User: The target is a plasmid stabilization protein from Pasteurellaceae.

Target sequence: MAKPWVVTDKARKNIAKILDDVVEYTSHTETGIRLYNELVEKFNLIGMLPKCGKLRADQMGTREVFARSYRIVYQEFDDHIKILTVIHSRQFYPPRVKR

Starting minibinder: SFEEQLEEVKKMLKEAEGGEELYITQEEAMKVLREAIEELAKKMDPKTVQKYVFQLMDIAIDAQEARASKDEEELKKAIKDAINLVKEIIEIIN

A model of the two together, with the target as the first chain:
């Protein structure tokens, strides 16, 4: 069974802003529901595979994964995942060129 | 299909209104809610739909926190909130 994920107050505000921004900048039929699906799908994946994310050097014990261009920073606990931040990684490039 | 799932939800909502306990998992309830919002998006303006997306995210967060704390009553509440929102959406679509 996948570990449940919980979100910090910061992450909750991050998610609300991201969903709000999507509505504001597009005429938005793709918009919030598809982004919701991708975020929750990734959160569920982290719950199934907590070590799937790359370890972060700047915060001990934290990892990161991406959903689209959104960076999800999380920490694994024995019985749950804690989502710490969800931010747009506008200038992030993967270390390896893939396509 | 959504049509088949919608009919199953209508049956569950009718039974719940009769006082019968809902026998649906959190995953099933959230899937039905997501799909109802997707159907609403075909008929309503994006800003109206986005209000339901915010509620969907809030319910998903609440359900996960209930699972993490092993709080069965809060999980049942999150499931009921999801189903009540599906009921609201069905009334708008119809």
């Amino acid at each position: 069974m996948a570990k449940p994920w919980v979100v910090t107050d910061k992450a909750r505000k991050n998610i609300a802003k991201i969903l709000d921004d999507v509505v504001e900048y597009t005429s938005h039929t793709e918009t919030g529901i598809r982004l919701y699906n991708e975020l929750v799908e990734k959160f569920n994946l982290i719950g199934m595979l907590p070590k799937c994310g790359k370890l972060r050097a700047d915060q001990m014990g934290t990892r990161e994964v991406f959903a689209r261009s959104y960076r999800i920073v999380y920490q694994e606990f024995d019985d749950h995942i804690k989502i710490l931040t969800v931010i747009h990684s506008r200038q992030f490039y993967p270390p390896r060129v893939k396509r | 299909s959504f049509e088949e799932q919608l009919e199953e939800v209508k049956k569950m909502l009718k039974e719940a209104e009769g006082g019968e306990e809902l026998y649906i998992t959190q995953e099933e309830a959230m899937k039905v809610l997501r799909e109802a919002i997707e159907e609403l998006a075909k008929k309503m303006d994006p800003k109206t739909v986005q209000k339901y997306v915010f509620q969907l995210m809030d319910i998903a967060i609440d359900a996960q926190e209930a699972r993490a704390s092993k709080d069965e009553e809060e999980l049942k509440k999150a499931i009921k909130d999801a189903i009540n929102l599906v009921k609201e959406i069905i009334e708008i679509i119809n």

All structures and binding outcomes here are computed predictions, not measurements.

What happens with glutamine in place of the binder's Arg34?

Model: Predicted affinity is essentially unchanged, so the starting design remains the reference. In helix 2, arginine rests against the target's Asn37, while glutamine leans on its Ile33. Two hydrogen bonds elsewhere disappear at little apparent cost.

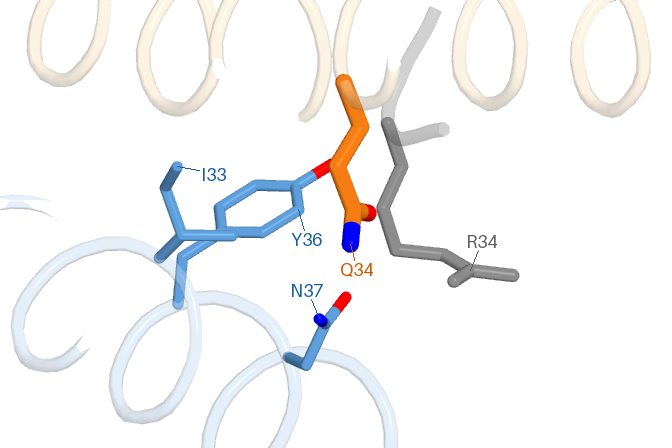
Glutamine in place of Arg34 near Ile33 and Asn37, with the old side chain gray, the new one orange and target residues blue. Each close-up shows one of several predicted models, with close polar atoms joined by dashes; the text goes by what most predictions agree on, which may be fewer bonds.

User: What about glutamine in place of Ile37, with tryptophan in place of Met57?

Model: This candidate is far less likely to bind, by the model, and has no reliable placement on the target. In the reference, Ile37 touches the target's Ile33, and Met57, in helix 3, nestles against its Ile15, Leu19 and Tyr36. Added polarity or excess bulk could spoil these hydrophobic contacts, but neither mutation can be singled out.

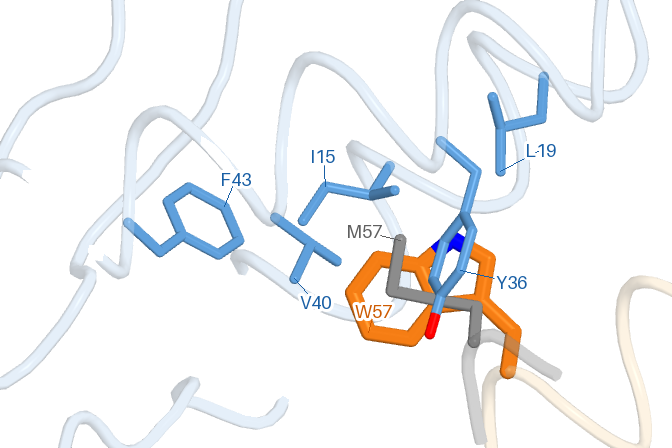
Tryptophan in place of Met57, with the target's Ile15, Leu19 and Tyr36.

User: And glutamate in place of Asp62?

Model: Predicted binding holds steady. The helix 3 aspartate forms a salt bridge with the target's Arg12, whereas glutamate finds no lasting partner. The binder's Asp58 also pairs with that arginine, which may make the loss tolerable.

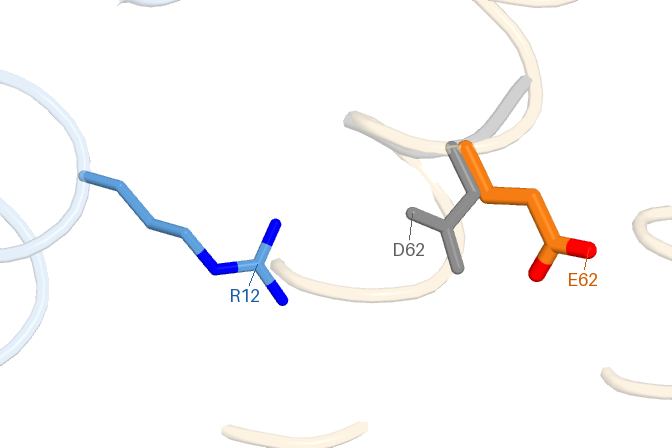
Glutamate in place of Asp62, with the target's Arg12.

User: How does glutamate in place of Arg34 fare alongside valine in place of Gln64?

Model: Predicted affinity decreases sharply, and the model cannot settle on a bound arrangement. Arg34 normally meets the target's Asn37, while Gln64, in helix 3, lies against the target's Trp5 and hydrogen-bonds to its backbone. Valine's side chain cannot make that bond, but the charge reversal at 34 could also be responsible.

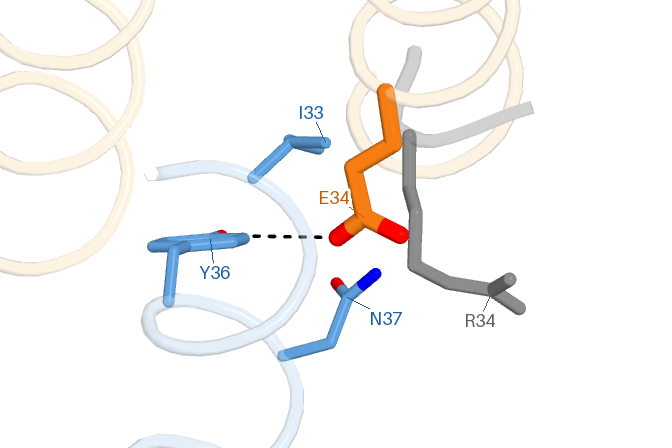
Glutamate in place of Arg34, with the target's Ile33, Tyr36 and Asn37.

User: What does histidine in place of Ala60 do?

Model: It gives a better predicted binder, which becomes the reference. From helix 3, alanine reaches only the target's Tyr36. Histidine hydrogen-bonds to that tyrosine and contacts the target's Trp5 and Val40. Its polar ring seems to fill space that a methyl group leaves empty, outweighing a lost contact between the binder's Met57 and the target's Leu19.

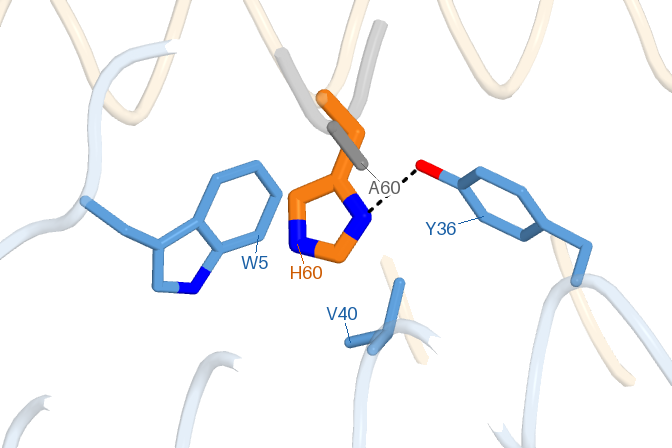
Histidine in place of Ala60, with the target's Trp5, Tyr36 and Val40.

User: Suppose we put tyrosine in place of Gln50 and phenylalanine in place of Val53?

Model: The candidate is predicted to bind much more weakly. Both positions are in helix 3. Tyrosine keeps glutamine's contact with the target's Val23 but loses its hydrogen bond to the Leu19 backbone. Phenylalanine extends valine's reach from the target's Ile33 to Tyr36. The binder's Ile37, Glu38 and Leu56 all lose interactions, suggesting that the rings disturb the fit.

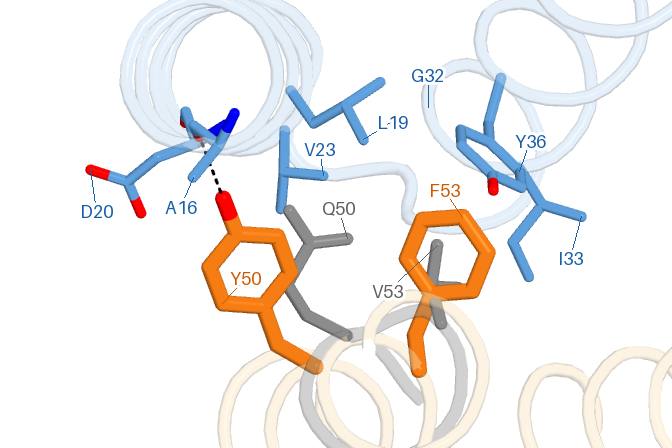
Tyrosine in place of Gln50 and phenylalanine in place of Val53, with the target's Leu19, Val23, Ile33 and Tyr36.

User: And leucine in place of Pro46, with phenylalanine in place of Gln50?

Model: Together they are predicted to destabilize the complex severely. Proline, early in helix 3, only grazes the target, while leucine meets its Val23 and the loop from Ser27 to Thr29. Phenylalanine lies against the target's Leu19, Asp20 and Val23 without glutamine's hydrogen bond. An aromatic at 50 again accompanies a poor result, though again with another mutation present.

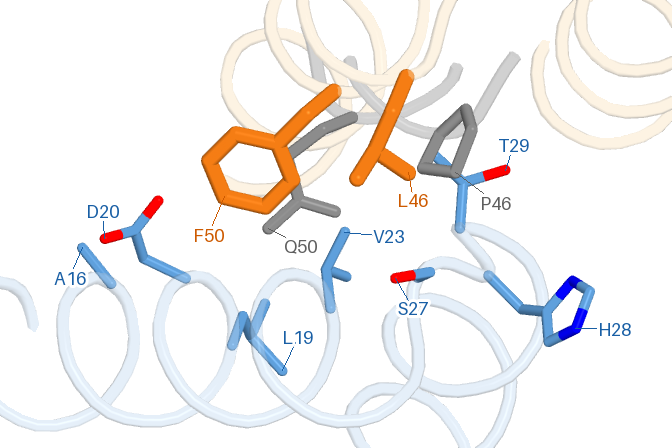
Leucine in place of Pro46 and phenylalanine in place of Gln50, with the target's Leu19, Val23, Ser27 and Thr29.

User: What about serine in place of Pro46 and methionine in place of Val53?

Model: Predicted affinity decreases. Residue 46 gains a backbone hydrogen bond to the target's Thr29, and methionine reaches beyond Ile33 to the target's Leu19 and Gly32. However, the binder's Gln50 loses its backbone partner, Leu19, perhaps because the longer neighbor crowds it.

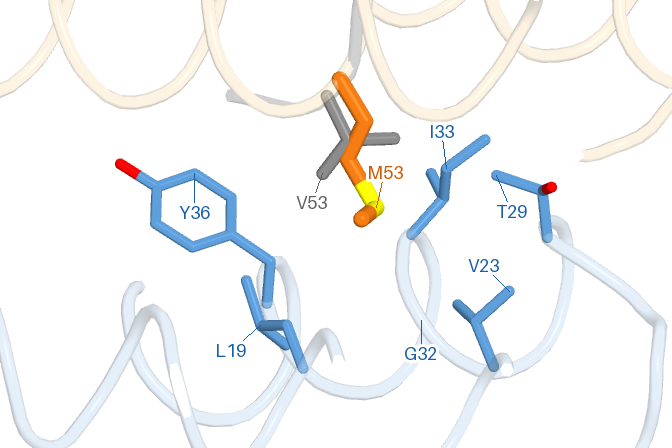
Methionine in place of Val53, with the target's Leu19, Gly32 and Ile33.

User: How about asparagine in place of Gln50 and lysine in place of Phe54?

Model: This candidate is predicted to bind more tightly and becomes the reference, retaining His60. Asparagine trades the bond to the target's Leu19 backbone for one to Asp20, still touching Val23. Lysine, one helical turn along, keeps phenylalanine's contacts with Leu19 and Asp20, gives up Ala16, and adds a salt bridge to Asp20. Polar partners plausibly suit that carboxylate better than a hydrophobic ring, though the two mutations' contributions cannot be separated.

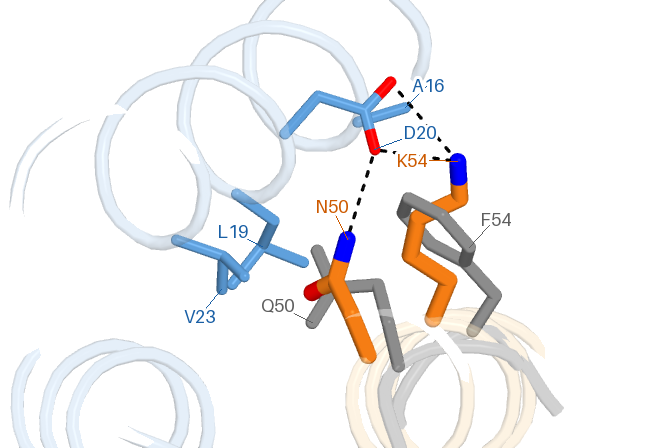
Asparagine in place of Gln50 and lysine in place of Phe54, with the target's Leu19, Asp20 and Val23.

User: What comes of arginine in place of Lys54, with isoleucine in place of Glu65?

Model: Predicted affinity hardly moves, so the reference stays. Arginine preserves the salt bridge to the target's Asp20 and adds contact with Ala16, suggesting that either positive side chain serves. Further along helix 3, isoleucine meets the target's Val6, which glutamate only brushes.

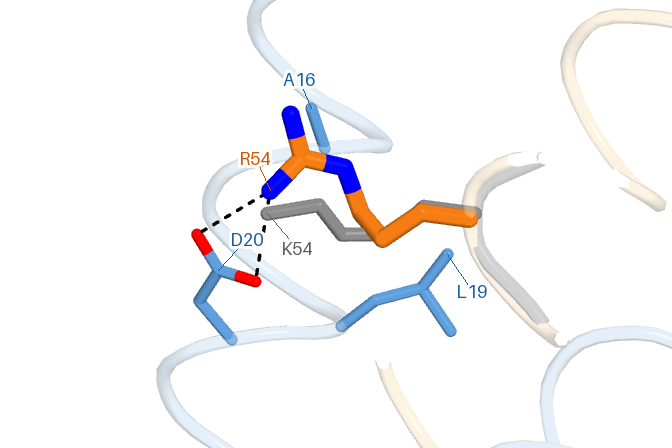
Arginine in place of Lys54, with the target's Ala16, Leu19 and Asp20.

User: And methionine in place of Gln64?

Model: The candidate is about as likely to bind, by the model. Methionine gives up glutamine's hydrogen bonds to the target's Trp5 but lies against both Trp5 and Pro4. Hydrophobic contact may compensate, so those bonds appear dispensable here.

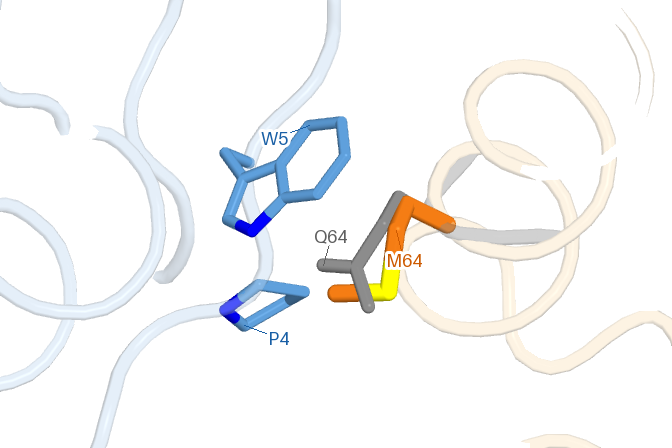
Methionine in place of Gln64, with the target's Pro4 and Trp5.

User: What about alanine in place of Pro46 and arginine in place of His60?

Model: Predicted binding is comparable to the reference's. Alanine keeps proline's contacts with the target's Ser27 and Thr29. Arginine, like histidine, touches the target's Trp5, Tyr36 and Val40 and hydrogen-bonds to Tyr36, so reach and hydrogen bonding seem to matter more than the ring.

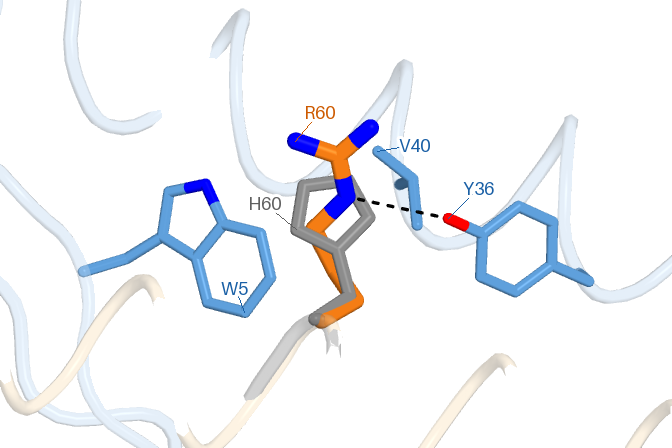
Arginine in place of His60, with the target's Trp5, Tyr36 and Val40.

User: How does lysine in place of Ile37 fare?

Model: It is a much poorer predicted binder. Isoleucine only skims the target's Ile33, whereas lysine contacts Ile33 and Tyr36 and hydrogen-bonds to the target's Asn37. Those gains do not explain the result. The binder's Val53, Met57 and His60 each lose a contact, so a charge beside this hydrophobic patch may unsettle the surrounding fit.

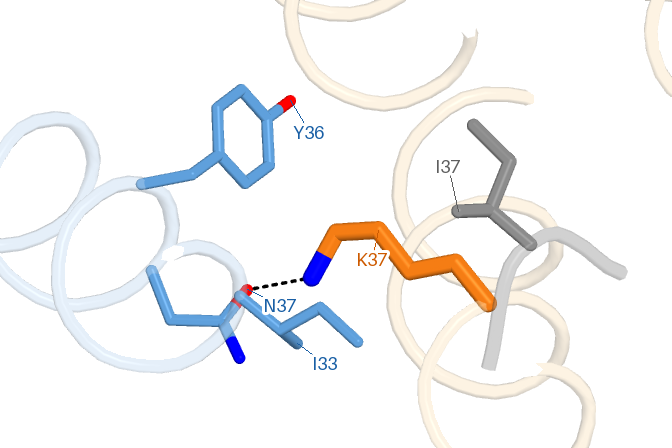
Lysine in place of Ile37, with the target's Ile33, Tyr36 and Asn37.

User: And glutamate in place of Ile61?

Model: This mutation is predicted to destabilize the complex. The helix 3 isoleucine sits against the target's Val7 and Arg12. Glutamate keeps both, adding contact with Trp5, a salt bridge to Arg12 and a hydrogen bond to Tyr36. Stripping water from a partly buried carboxylate may cost more than those bonds return.

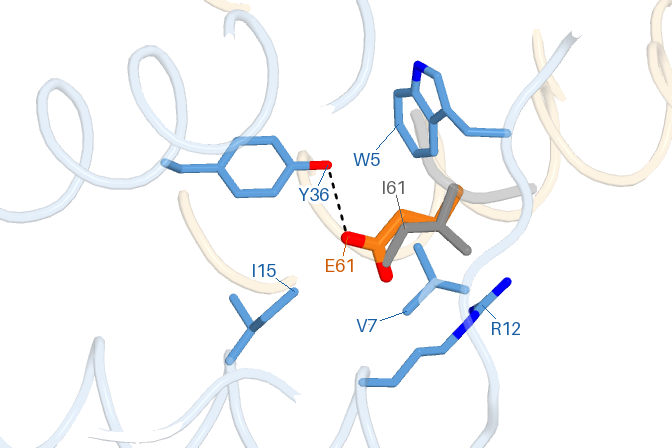
Glutamate in place of Ile61, with the target's Trp5, Val7, Arg12 and Tyr36.

User: What does aspartate in place of Glu38 do?

Model: Predicted affinity stays level. The helix 2 glutamate makes only glancing contact with the target's Ile33 and Asn37, and aspartate just brushes Ile33, so there seems little to lose.

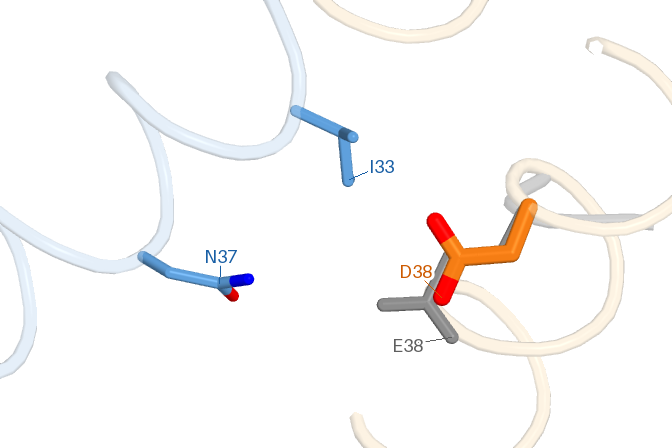
Aspartate in place of Glu38, with the target's Ile33 and Asn37.

User: What about leucine in place of Val53 and alanine in place of His60?

Model: The candidate is predicted to bind more weakly. Leucine keeps valine's contacts with the target's Gly32 and Ile33 but swaps Leu19 for Tyr36. Alanine loses histidine's hydrogen bond to Tyr36 and scarcely reaches the target. That fits the earlier gain from histidine alone, although leucine may contribute.

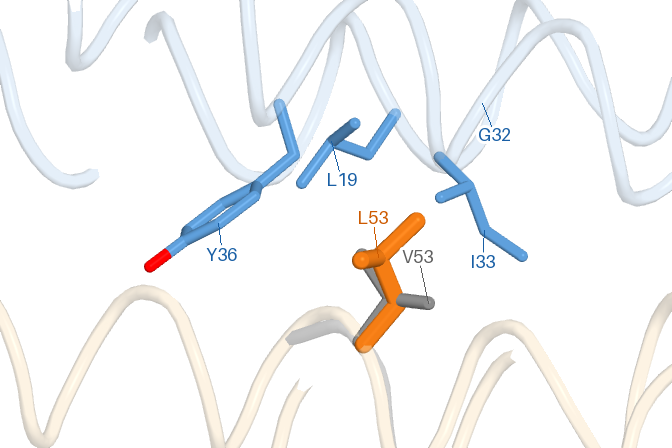
Leucine in place of Val53, with the target's Leu19, Gly32, Ile33 and Tyr36.

User: Which design comes out best, and what does this target want?

Model: The best carries Asn50, Lys54 and His60, and is a far better predicted binder than the start, with a confidently modelled interface.

Final sequence: SFEEQLEEVKKMLKEAEGGEELYITQEEAMKVLREAIEELAKKMDPKTVNKYVKQLMDIHIDAQEARASKDEEELKKAIKDAINLVKEIIEIIN

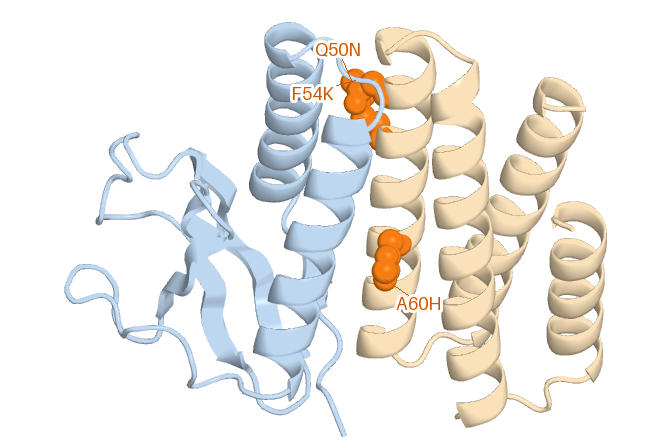
The final complex, with the target pale blue, the binder pale orange and side chains that differ from the start as orange spheres.

Helix 3 carries most of the interface. The predictions favor a hydrophobic center, with the binder's Val53, Leu56, Met57 and Ile61 covering the target's Val7, Ile15, Leu19, Ile33 and Tyr36. Position 60 suits histidine or arginine, which reach the target's Trp5 and Val40 and hydrogen-bond to Tyr36. The target's Asp20 is well matched by asparagine at 50 together with lysine or arginine at 54, while its Arg12 pairs with the binder's Asp58 and, less critically, Asp62. Position 64 accepts glutamine or methionine against the target's Trp5.

The predictions disfavor lysine at 37 and glutamate at 61, despite their added bonds. Aromatics at 50, larger residues at 53, tryptophan at 57, glutamine at 37, glutamate at 34 and valine at 64 also warrant caution, although each appears only alongside another mutation.